Side-chain requirements of a nanobody designed against a Mesorhizobium gene transfer agent protein

The target was a gene transfer agent family protein from an unclassified Mesorhizobium, with the sequence: MSASDKFTVAAHFGDGDKDFCLKSKTGDSLDLLRELERKFDAGIFVLFRQIYSGTYRLDVIREVIRTGLIGGGATTQEAAALIKTYFDHEPLTEHAALALEVLGAILFGKGEAVPAEFAA

The site was largely helical, mixing nonpolar side chains with glutamates, and was bordered by a short strand and by loops. Design began from a 126-residue nanobody that could not be placed reliably on the target: DVQLVESGGGLVQAGGSLRVSCAASGRTRSTFSMGWFRQAPGKEREFVAAISRRSGTTYYADSVKGRFTISRDSAKNTVYLQMNSLKPEDTAVYYCAASRRLPPSSLKEDDDYDYWGQGTQVTVSS

Every structure and every effect on binding described here came from computational prediction, not from measurement. Residues are numbered sequentially along each chain, not by an antibody scheme.

Ser30→Gly, in CDR1, outperformed the starting design in silico and became the current lead. The nanobody now adopted a defined pose, although Gly30 only grazed target Glu94. So faint a contact hardly explains the gain; glycine may instead have allowed a more suitable loop conformation.

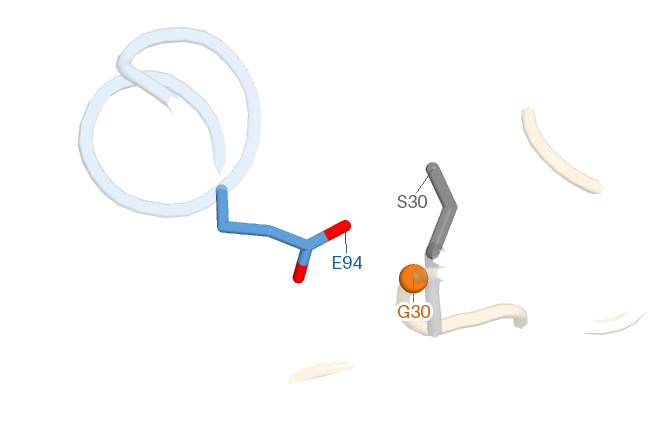
Ser30→Gly beside target Glu94, with the old side chain in gray, the new in orange and target residues in blue. Only one of the repeated predictions is pictured each time, with dashes for its possible hydrogen bonds; a bond that most other predictions lack is treated as absent in the text.

Phe32→Tyr + Ser52→Leu + Ser105→Thr, one substitution in each CDR, outperformed the current lead and was carried forward. Whereas Phe32 had made no stable contact, Tyr32 hydrogen-bonded to target Thr93 and lay against Thr93, Glu94 and Ala97. Leu52 packed against target Glu101, which serine had scarcely reached, and Thr105 brushed target Tyr52 and Val114. Elsewhere, binder Arg29 gained a salt bridge to target Glu90, while binder Thr31 lost its hydrogen bonds and packing with Glu94. The larger side chains probably filled the interface better, but none could be credited individually.

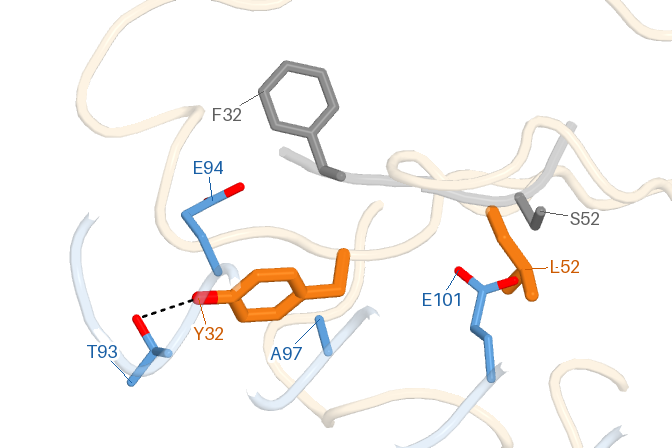
Phe32→Tyr and Ser52→Leu with target Thr93, Glu94, Ala97 and Glu101.

With Arg54→Ile in CDR2, the variant outperformed the current lead and replaced it. Arginine had hydrogen-bonded to the backbone of target His12 and Glu94 and rested on Leu98. Isoleucine kept only the Leu98 contact, and the binder also lost the Tyr32 bond to target Thr93 and the Pro103 contact with Ala97. A compact hydrophobic group apparently suited this spot well enough to outweigh those losses, perhaps by avoiding the partial burial of a charge.

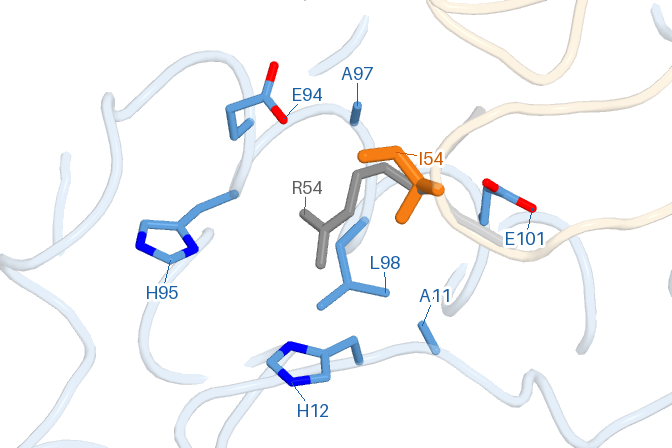
Arg54→Ile with target His12, Glu94, Leu98 and their neighbours.

Tyr59→Arg, also in CDR2, underperformed by a wide margin and was discarded. Tyrosine had lain against Gly111 in a target loop, whereas the variant had no dependable pose. Glycine leaves the backbone exposed, and a flat ring may cover it better than a flexible, charged chain.

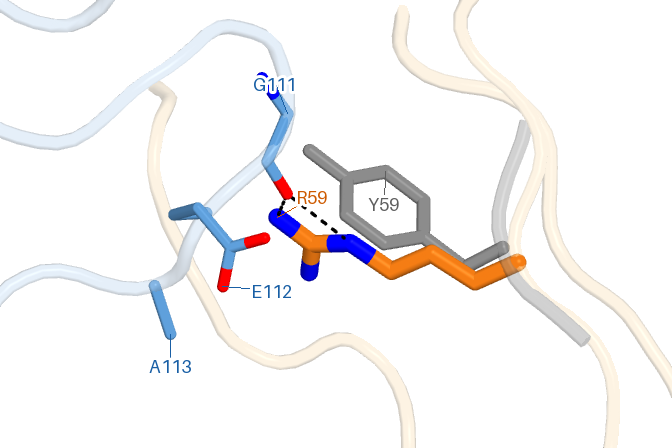
Tyr59→Arg beside target Gly111, Glu112 and Ala113.

The combination Tyr32→Phe + Pro104→Leu + Thr105→Leu greatly underperformed the current lead, which was retained. In the lead, Tyr32 contacted target Ala97, Pro104 sat against target Phe48, Leu100 and Val114, and Thr105 lightly touched Tyr52 and Val114. The variant could not be positioned with confidence. Loss of the tyrosine hydroxyl, loss of proline's rigidity or crowding in CDR3 could each have been responsible.

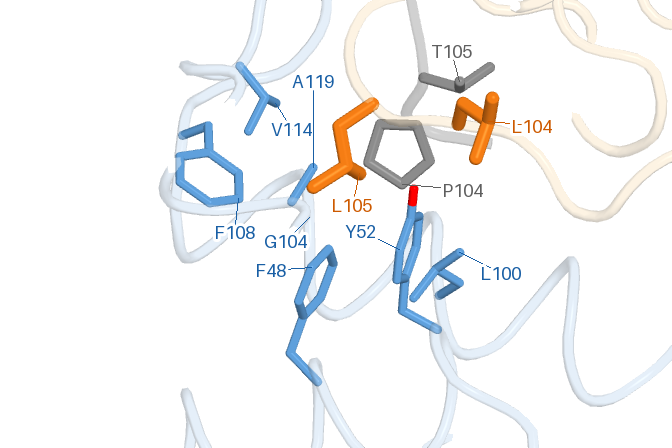
Pro104→Leu and Thr105→Leu with target Phe48, Tyr52, Leu100 and Val114.

Ile54→Thr strongly underperformed in silico and was not kept. Isoleucine had packed against target Leu98, but with threonine the binding mode became uncertain. Both residues are β-branched, so branching alone seemed insufficient; the greater reach and nonpolar character of isoleucine probably mattered.

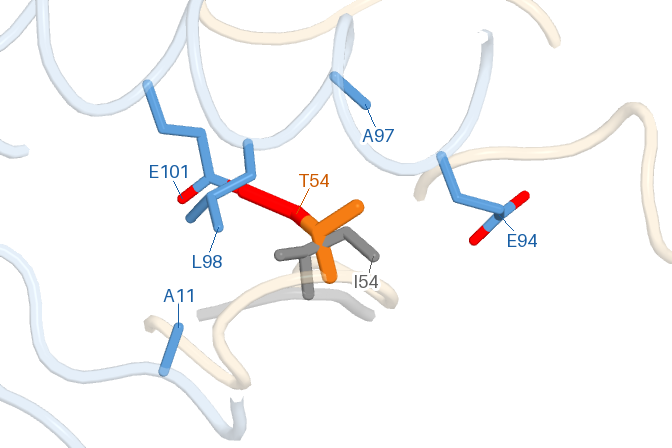
Ile54→Thr near target Ala97 and Leu98.

In CDR3, Arg101→Ser + Ser106→Asn + Lys108→Phe outperformed the current lead, and all three substitutions were adopted. None of the original residues had engaged the target consistently. Asn106 now hydrogen-bonded to target Tyr52 and Phe108 packed against target Ala113, while Ser101 still had no lasting contact. Binder Tyr32 regained its bond to Thr93 and its packing on Glu94, and binder Leu102 reached Ala96, although Pro103 drew away from target Glu101. The gain plausibly reflected a broader interface, with the share of each substitution unresolved.

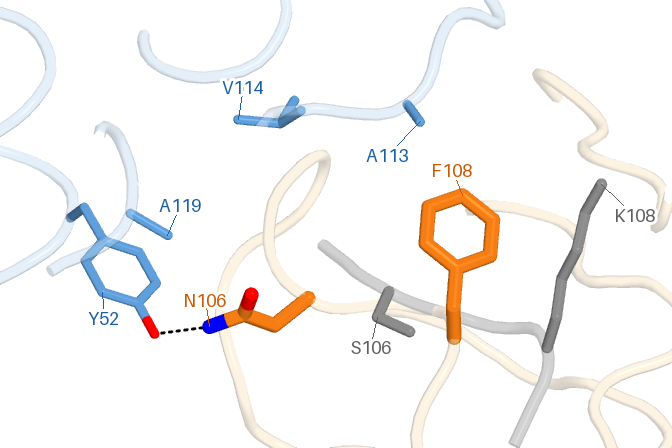
Ser106→Asn and Lys108→Phe with target Tyr52, Ala113, Val114 and Ala119.

Ile54→Tyr underperformed the new lead severely, so isoleucine stayed. It had fitted against target Ala97 and Leu98, whereas tyrosine gave no trustworthy complex. The long aromatic side chain may have been too bulky for that stretch of helix.

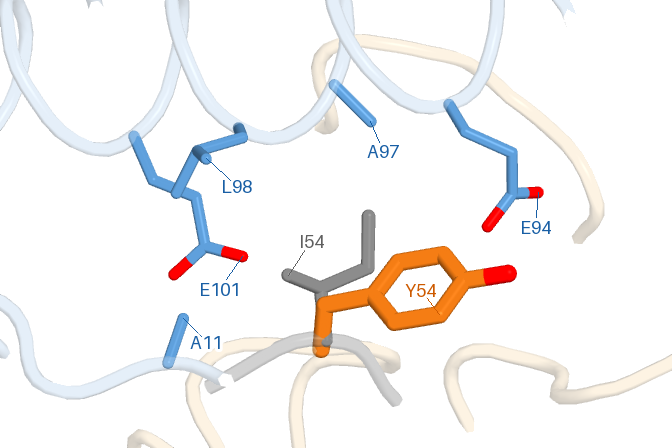
Ile54→Tyr, superimposed on the pose of the earlier design, with target Ala97 and Leu98.

Gly30→Ser + Thr57→Asn + Thr105→Phe underperformed the current lead and was set aside. Ser30, like the glycine in this lead, made no stable contact. In CDR2, Asn57 packed against target Lys110, where threonine had skimmed Glu101, Lys110 and Gly111. Phe105 met the same target residues as Thr105 (Phe48, Tyr52, Val114 and Ala119), so its extra bulk recruited no new partner. Binder Pro103 recovered its contact with target Glu101, but Tyr32 lost a hydrogen bond to Glu94 and Leu102 left Ala96. These losses may explain the decline, though they could not be traced to one substitution.

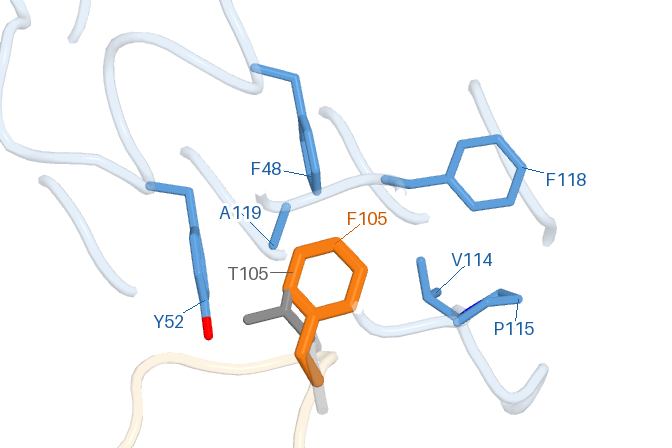
Thr105→Phe among target Phe48, Tyr52, Val114 and Ala119.

The single substitution Tyr32→Met greatly underperformed and was rejected. Tyrosine had hydrogen-bonded to target Thr93 and Glu94 and packed against Glu94 and Ala97; methionine merely brushed these residues. In CDR3, Leu102 also lost target Ala96 and Thr105 lost target Phe48, suggesting that the tyrosine helped to seat the whole binding surface.

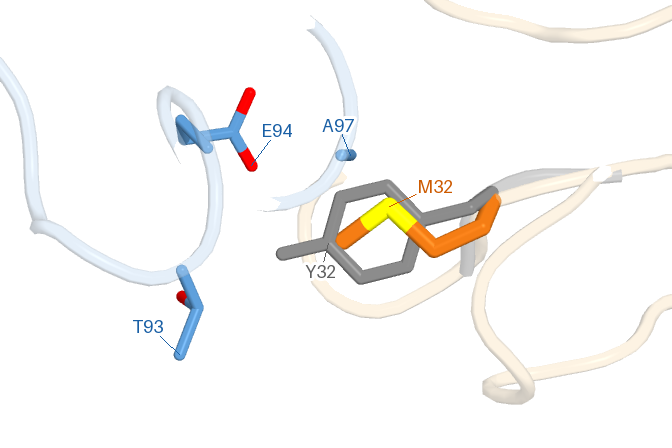
Tyr32→Met with target Thr93, Glu94 and Ala97.

Ser55→Arg, in CDR2, underperformed heavily in silico, leaving the lead unchanged. Serine had hydrogen-bonded to target Glu101. Arginine could in principle pair with that glutamate, yet no reliable pose emerged, probably because the space suited only a short side chain.

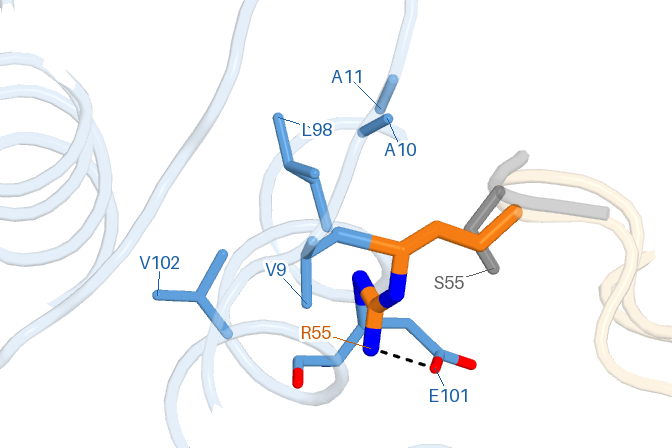
Ser55→Arg near target Val9, Ala10, Ala11 and Glu101.

The Tyr32→Asp variant fell far short of the current lead and was dropped. The contacts of tyrosine with target Thr93, Glu94 and Ala97 gave way to an ill-defined complex. Repulsion from Glu94 may have contributed, but since neutral methionine also fared badly, loss of the hydroxyl-bearing ring was the simpler explanation.

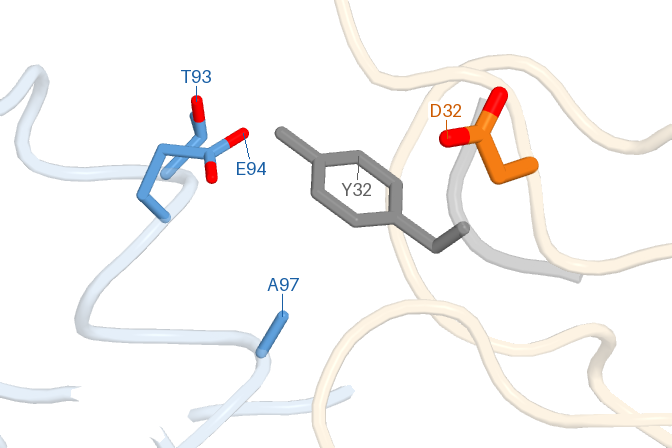
Tyr32→Asp, overlaid on the pose of the earlier design, with target Thr93, Glu94 and Ala97.

Leu102→Asp, in CDR3, also underperformed by a large margin and was not retained. Leucine had covered target Ala96, Ala97 and Leu100, and the variant found no settled orientation. A carboxylate on this nonpolar patch would be expected to shed water without gaining a compensating partner.

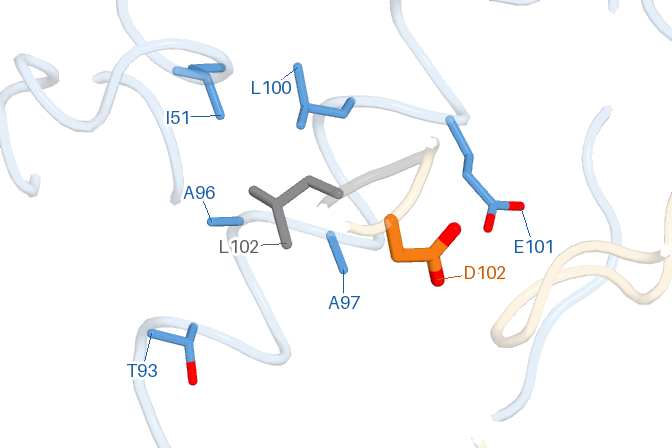
Leu102→Asp with target Ala96, Ala97 and Leu100.

Arg29→Phe + Ile54→Leu + Pro104→Leu strongly underperformed, and the current lead stood. Arg29 had formed salt bridges with target Glu90 and Glu94, Ile54 had rested on Ala97 and Leu98, and Pro104 on Phe48, Leu100 and Val114. The variant's placement was too uncertain to show which change mattered. Both variants containing Pro104→Leu did very poorly, but that substitution was never examined alone.

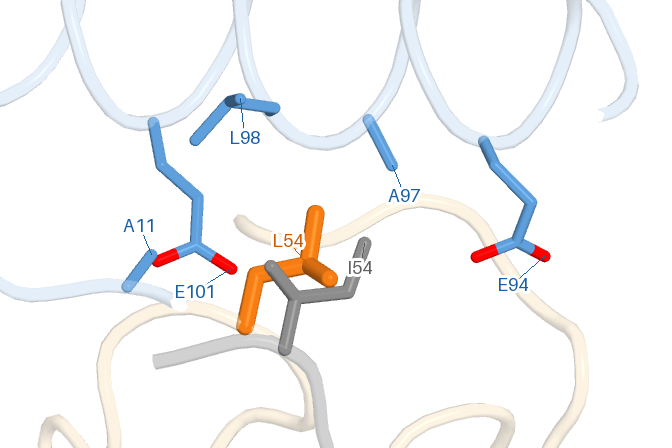
Ile54→Leu beside target Ala97 and Leu98.

With Arg29→Phe + Arg53→Tyr + Pro103→Glu, the design greatly underperformed in silico and was not taken forward. The salt bridges from Arg29 to target Glu90 and Glu94, and from Arg53 to Glu94, could no longer form. Pro103 had lightly touched target Ala97, Leu100 and Glu101, so its replacement put an acid near another acid. No credible pose remained, consistent with a combined loss of charge complementarity.

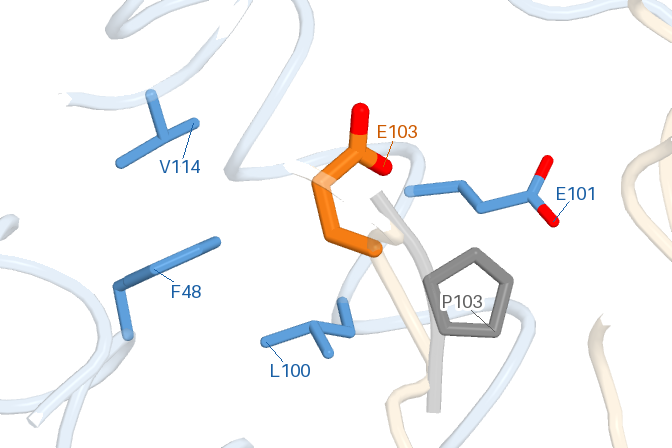
Pro103→Glu with target Phe48, Leu100, Glu101 and Val114.

The best design overall carried Ser30→Gly + Phe32→Tyr + Ser52→Leu + Arg54→Ile + Arg101→Ser + Ser105→Thr + Ser106→Asn + Lys108→Phe. It far outperformed the starting nanobody in silico and had a confidently predicted interface. Its sequence was: DVQLVESGGGLVQAGGSLRVSCAASGRTRGTYSMGWFRQAPGKEREFVAAILRISGTTYYADSVKGRFTISRDSAKNTVYLQMNSLKPEDTAVYYCAASRSLPPTNLFEDDDYDYWGQGTQVTVSS

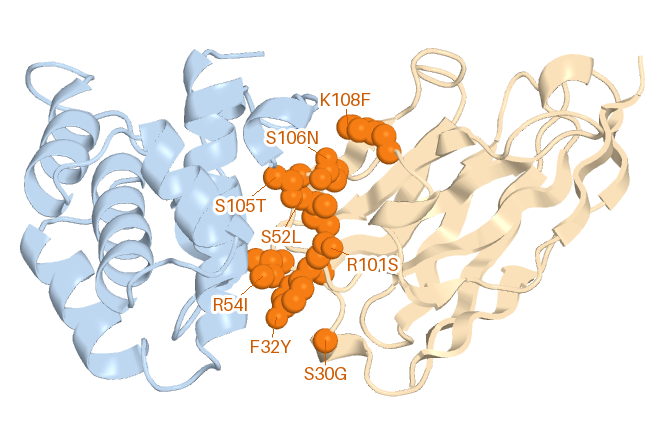
The final complex, with the target in pale blue, the binder in pale orange and side chains that differ from the start as orange spheres.

Taken together, the predictions favored a binder that met the target's glutamates with positive or hydrogen-bonding groups: arginines at binder positions 29 and 53 for Glu90 and Glu94, tyrosine at 32 for Thr93 and Glu94, and a small serine at 55 for Glu101, against which binder Leu52 also packed. The nonpolar face of the same helix was best served by medium-sized aliphatic residues, Ile54 and Leu102. Binder Pro104 and Thr105 covered the patch around target Phe48 and Val114, Asn106 bonded to target Tyr52, and the binder's aromatic Tyr59 and Phe108 lay along the target loop from Gly111 to Ala113. Glycine was preferred at position 30 despite making little contact.

The evidence was firmest at positions 30, 32, 54, 55, 59 and 102, which were varied singly. The predictions disfavored replacing Tyr32, placing polar or bulky residues at 54, and introducing arginine at 55 or 59 or an acid at 102. More tentatively, they argued against removing Pro104 or the arginines facing the target's glutamates.